Tuning a minibinder against a nucleotidyl transferase domain protein

The target is a polymerase nucleotidyl transferase domain-containing protein from the Bacteroidota/Chlorobiota group.

Target sequence: MENKEYIKPVELIKEYLAEQGINVSGLFLFGSRARGDNNPDSDYDLMIVVDKDFQQGEKRKLVSKIYKHLIENDSVLNIDLVIKPIEYYNWESQNIGFLSYSVKKEGILV

Starting 67-residue minibinder: QKVRATDRMISNLYRLVKRMIDAGASAEEVEEALATFESKVTPGRRARILDKLIRKLANAEYGLPNQ

A model of the two together, with the target as the first chain:
Amino acid sequence: MENKEYIKPVELIKEYLAEQGINVSGLFLFGSRARGDNNPDSDYDLMIVVDKDFQQGEKRKLVSKIYKHLIENDSVLNIDLVIKPIEYYNWESQNIGFLSYSVKKEGILV
Amino acid sequence: QKVRATDRMISNLYRLVKRMIDAGASAEEVEEALATFESKVTPGRRARILDKLIRKLANAEYGLPNQ
């Protein structure tokens, strides 16, 4: 598995979350890049499953801070982030109508 | 080609800043991110990158302050 553009930004994300004391239960590439039916311009869809409960607005703020961290570290790969608390991921991954269902079925642990 | 690499960087940076804003970032947080990024490129290239980025953000109607 050589020449994966997402390796560096994934490392930056994991480093940042570790600095924040947030336990990452899984980090998955999903969507067209995981299926292999992407275009060259497709984003990299990443789901970050965390063992953390969020208060109102806290999850959105964390997503924003992760993007800030990536930019500040000269990582500008076209990444689209979704954060899921582990309980929500586990429940949603059992139901076809949820994004986590696709992630459980087709996602690649990165 | 240096011109193509710069344009790709600007487009990618624009998309990340857009996602940052959509996730609720304040104008101050965006300015901090760009200032830190700015310190990592040459001064001439930096000015060109930021000018193009600010124009893209203004066109997208995000309400960010113009320089």

The site centers on a hydrophobic patch of target residues Y67, I71 and V76. Around it lie the target's basic R60, K61, K65 and K68 and its acidic D43, E72, D74 and D80. All structures and outcomes here are computed from models of the complex, not measured.

Each round mutates the current lead, initially the starting design, and is compared with it. Residues belong to the binder unless marked as the target's.

1. T36R and F37L alter helix 2, where T36 rests on target E72 and F37 covers target I71, D74 and V76. Predicted binding is weaker. R36 still meets target E72, but L37 only grazes target D74, and N12 and L13 lose target V76. Leucine may be too small to replace the ring, though R36 could contribute.

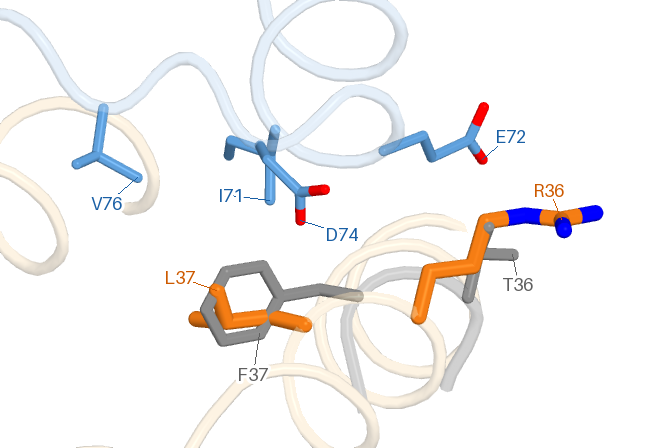
F37L and T36R, with old side chains gray, new ones orange, and target I71, E72, D74 and V76 blue. Each close-up shows one of several predicted models, with close polar atoms joined by dashes; the discussion ignores those that don't recur across predictions.

2. N12Q, D22N and T36S change residues that touch target V76, R60 and E72, respectively. The set is predicted to be neutral and is not kept. Those contacts persist, although R19 loses its hydrogen bond to target N78. Position 22 bonds through its backbone, which probably makes its side chain less important.

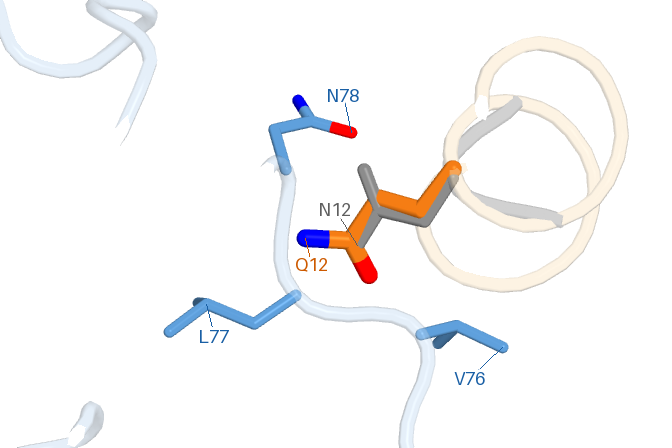
N12Q beside target V76, L77 and N78.

3. L16V and A23D fall in helix 1, where L16 lies against target Y67, I71 and V76, and A23 against target V63 and S64. The predicted effect is strongly negative, and no reliable binding pose emerges. Valine may underfill the patch, or aspartate may be too large and polar for alanine's place.

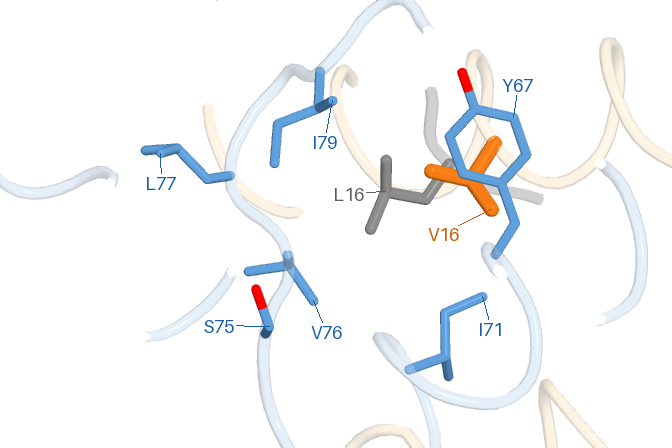
L16V with target Y67, I71 and V76.

4. N12L replaces a contact with target V76. R19T replaces an arginine that forms salt bridges with target D43 and D80, leans on target Y67, and hydrogen bonds to target N78 and the target I79 backbone. Predicted binding is far weaker. The binder cannot be placed confidently, plausibly because threonine cannot span that polar network.

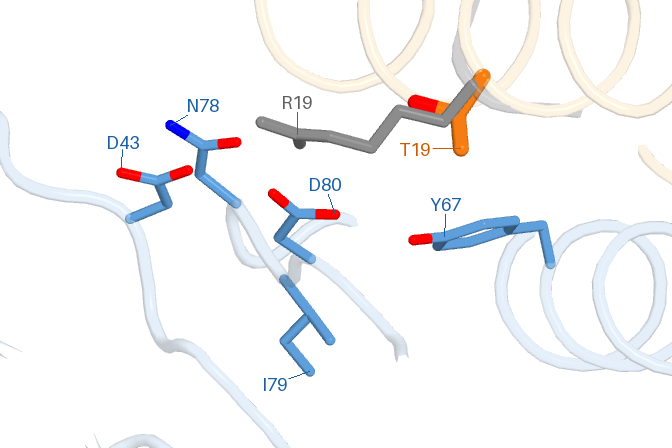
R19T among target D43, Y67, N78, I79 and D80.

5. L16I and R19I put isoleucine at both the hydrophobic patch and the arginine's polar network. The pair is computed to be unfavorable. I16 retains leucine's partners, while I19 keeps only target Y67. R15 picks up target I79 and D80, and A23 shifts to target R60, but this apparently does not replace what is lost.

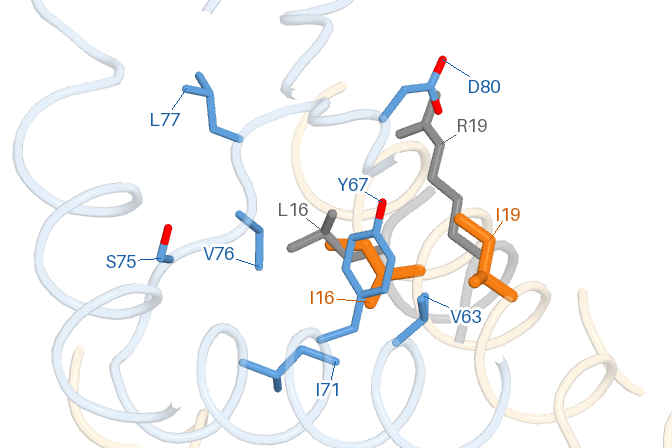
L16I and R19I with target Y67, I71, V76 and D80.

6. L16W and R19T again change the residues facing target I71 and D43, respectively. They are expected to reduce affinity greatly, and the complex becomes uncertain. Tryptophan may crowd the patch, but R19T, shared with round 4, could be enough to explain the loss.

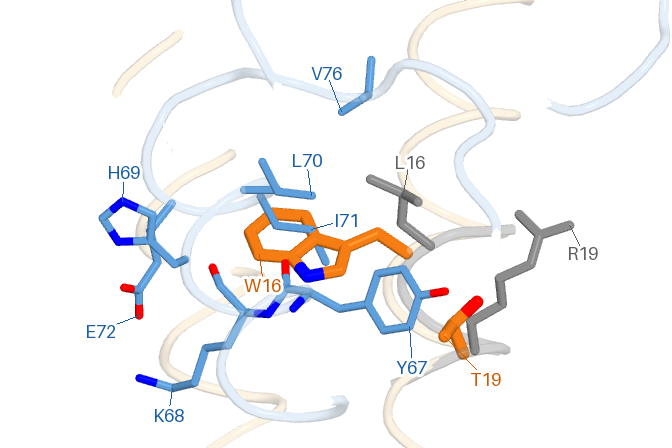
L16W and R19T near target Y67, K68, I71 and V76.

7. A23R enlarges the alanine against target V63 and S64, while K40S shortens a lysine that brushes target N73 and D74. The combination is predicted to be highly deleterious, with no dependable pose. Together with round 3, this suggests limited room at position 23, although neither round tests it alone.

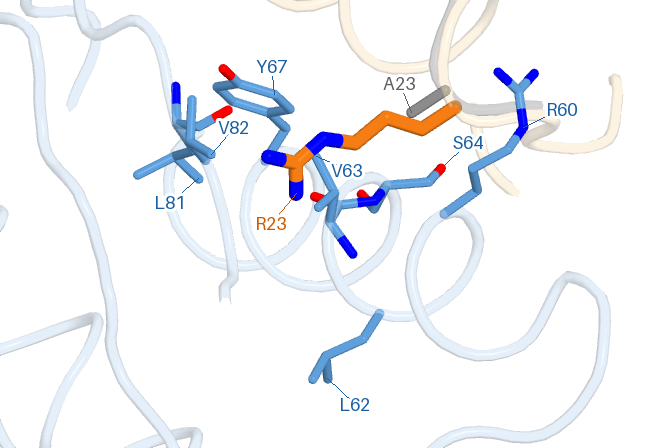
A23R near target R60, V63, S64 and Y67.

8. L16I and T36I change the leucine on the hydrophobic patch and the threonine on target E72. The predicted effect is negative. Both isoleucines keep the same partners, so the contacts do not explain it. Isoleucine branches close to the backbone and may fit position 16 less well, which would also agree with round 5.

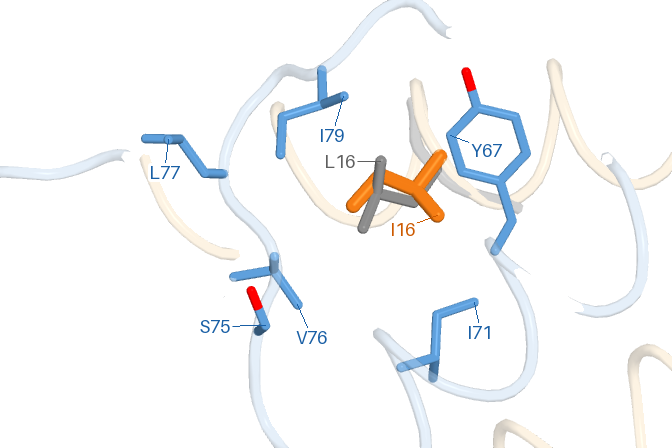
L16I against target Y67, I71 and V76.

9. E29H, A33N and K40R run along helix 2. E29 pairs with target K61 and touches target K68, A33 sits on target I71, and K40 skims target N73 and D74. Predicted binding is much weaker, with no trustworthy arrangement of the complex. Losing a salt bridge and pressing a polar amide against isoleucine are both plausible causes.

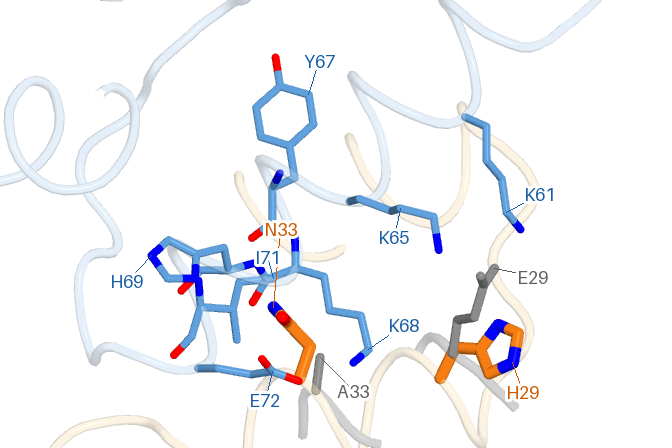
E29H and A33N with target K61, K65, K68 and I71.

10. R19K alters the residue bridging target D43 and D80, and E32R reverses a charge paired with target K68. The pair is expected to reduce affinity. K19 preserves most of the network but loses target D80, while R32 finds no lasting partner. Lysine lacks arginine's broad, forked tip, and target K68 probably repels R32.

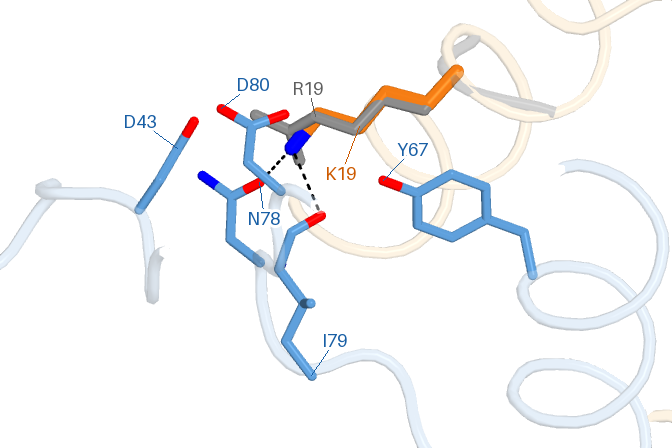
R19K with target D43, N78, I79 and D80.

11. E38K in helix 2 and A47G in helix 3 replace residues with no stable hold on the target. They are predicted to be beneficial, and both enter the current lead. Neither new residue engages the target, so the contacts leave the gain unexplained.

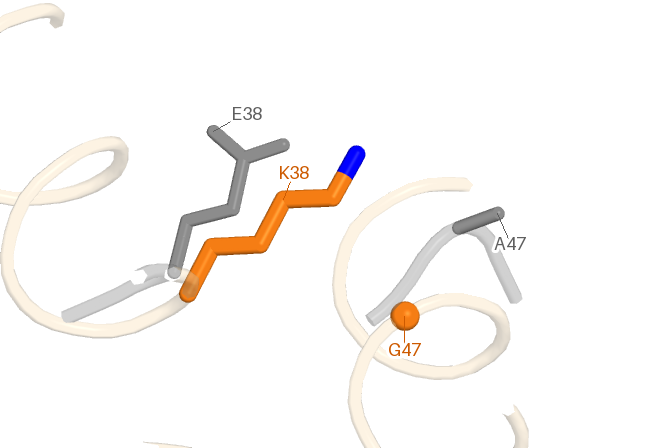
E38K and A47G, with no target residue close enough to draw.

12. Y14K in helix 1 and L50I in helix 3 also change residues without a regular target partner. Predicted binding is stronger, and both are carried forward. K14 and I50 stay out of the interface, but K40 now settles against target D74, perhaps through a small adjustment of the helices.

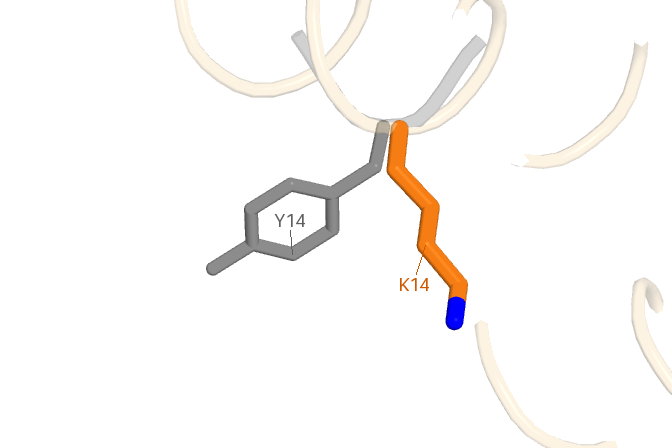
Close-up of Y14K on the binder.

13. G24N replaces a loop glycine that grazes target R60, and E29R replaces a glutamate lying against target K68. The result is computed to be very unfavorable, leaving the binding mode unresolved. Arginine would face a lysine-rich surface, and the loop may need glycine's backbone freedom.

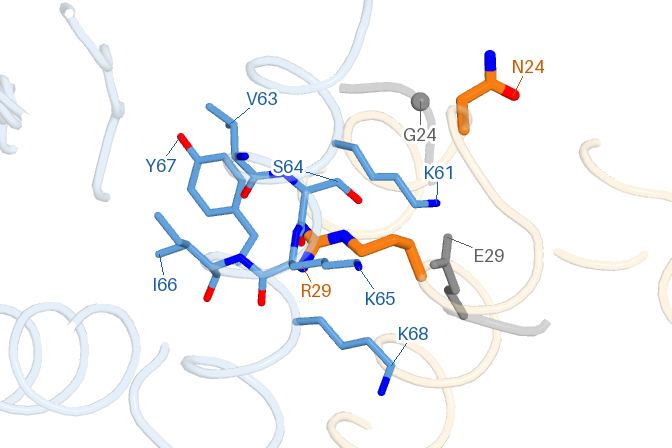
E29R and G24N near target K61, S64, K65 and K68.

14. N12W and L13F enlarge neighbors that both touch target V76. N12 also hydrogen bonds to that residue's backbone, and L13 reaches target I71. Predicted binding is far weaker, and no convincing pose is found. The rings may not fit here, and removing the asparagine amide could cost the hydrogen bond.

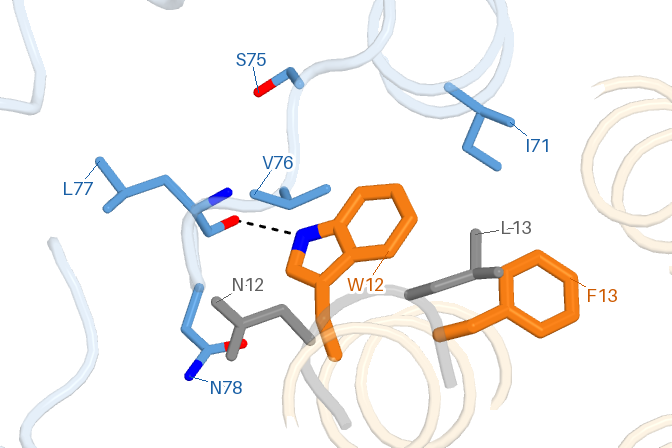
N12W and L13F beside target I71, V76 and N78.

15. A25R changes a loop residue in light contact with target S64. K40A removes a side chain that touches target D74 and hydrogen bonds to the target E72 backbone. The predicted effect is sharply negative, and the binder's placement is uncertain. Lost lysine contacts or added positive charge near the target's basic residues could be responsible.

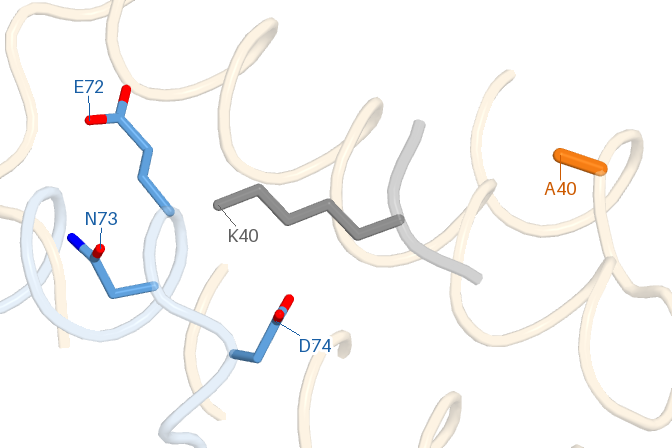
K40A beside target E72, N73 and D74.

16. K18E, E31M and L57V change one residue in each helix, none in sustained contact with the target. The set is computed to be favorable and joins the current lead. The replacements make no lasting contacts either, so any effect on the binder's charge balance or internal packing is conjecture.

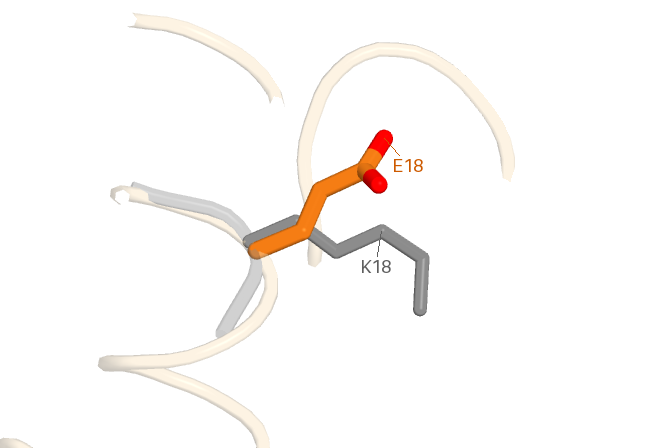
Close-up of K18E on the binder.

17. V3I and A5V enlarge residues in the N-terminal loop, neither of which holds on to the target. They are expected to enhance affinity, and both are kept. I3 now reaches target D74, while V5 has no partner. M9 gains target V76, N12 gains target N78, and A33 gains target K68, suggesting a broader, closer fit.

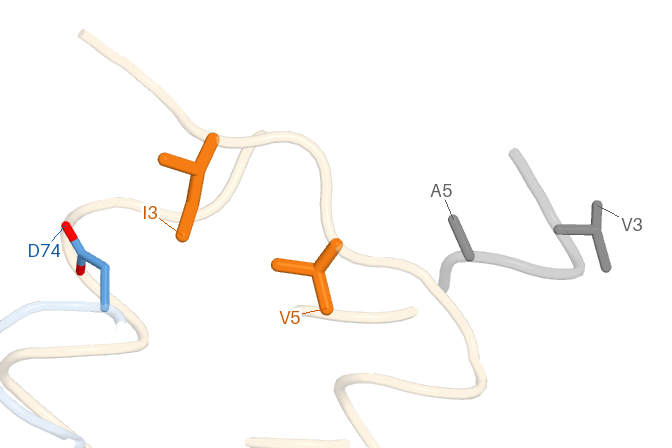
V3I and A5V with target D74.

18. R15Y, A25L and E29A come together. In the current lead, R15 and E29 form salt bridges with target D43 and K65, respectively, and A25 brushes target S64. The set is predicted to be strongly deleterious. Y15 hydrogen bonds to target D43 and L25 meets target S64 and K68, but both salt bridges vanish, and R19 loses its bonds to target D43, N78 and I79. The added packing seems unable to offset these polar losses.

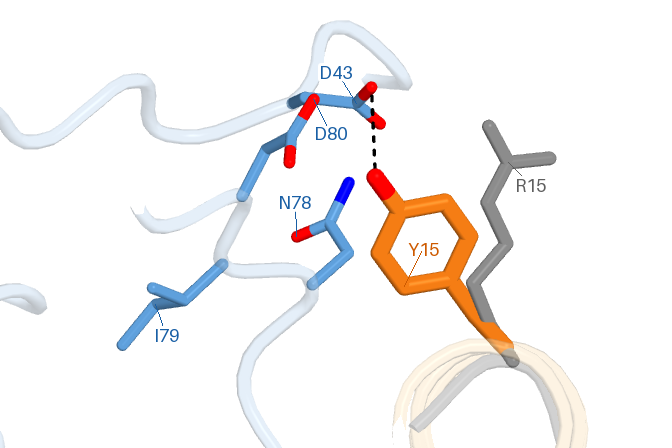
R15Y with target D43, N78, I79 and D80.

The best design is the lead from round 17, carrying V3I, A5V, Y14K, K18E, E31M, E38K, A47G, L50I and L57V. Its predicted binding is far stronger than that of the starting design, and its interface is modelled with confidence.

Final sequence: QKIRVTDRMISNLKRLVERMIDAGASAEEVMEALATFKSKVTPGRRGRIIDKLIRKVANAEYGLPNQ

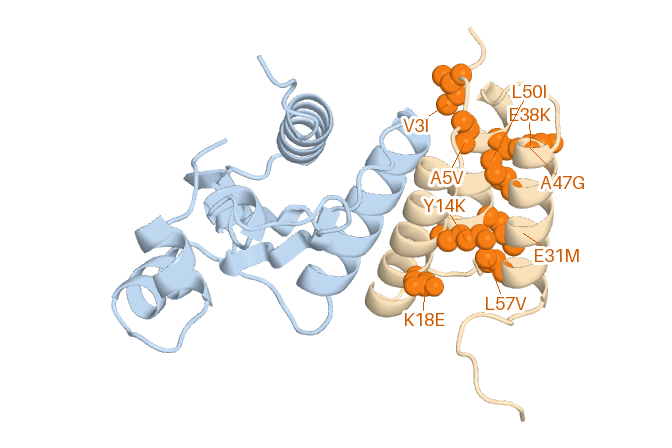
The final complex, with the target pale blue, the binder pale orange and the mutated side chains as orange spheres.

The predictions favor a binder that covers target Y67, I71 and V76 with closely fitted hydrophobic side chains: L13, L16, M20 and the aromatic F37, joined by M9. Small residues appear to suit positions 23 and 33. On the polar rim, the models favor R15 and R19 at target D43, with R19 also bonding to target N78 and the target I79 backbone. Acidic E29 and E32 face target K65 and K68, K40 pairs with target D74, and the amide of N12 bonds to the target V76 backbone.

The predictions argue against resizing the central hydrophobic residues, replacing R19, crowding positions 23 to 25, or placing positive charge opposite the target's lysines. Because mutations come in groups, each single-position preference is an inference. Every predicted gain leaves the central contact residues in place and comes from positions outside the existing interface, including an N-terminal change that extends its edge.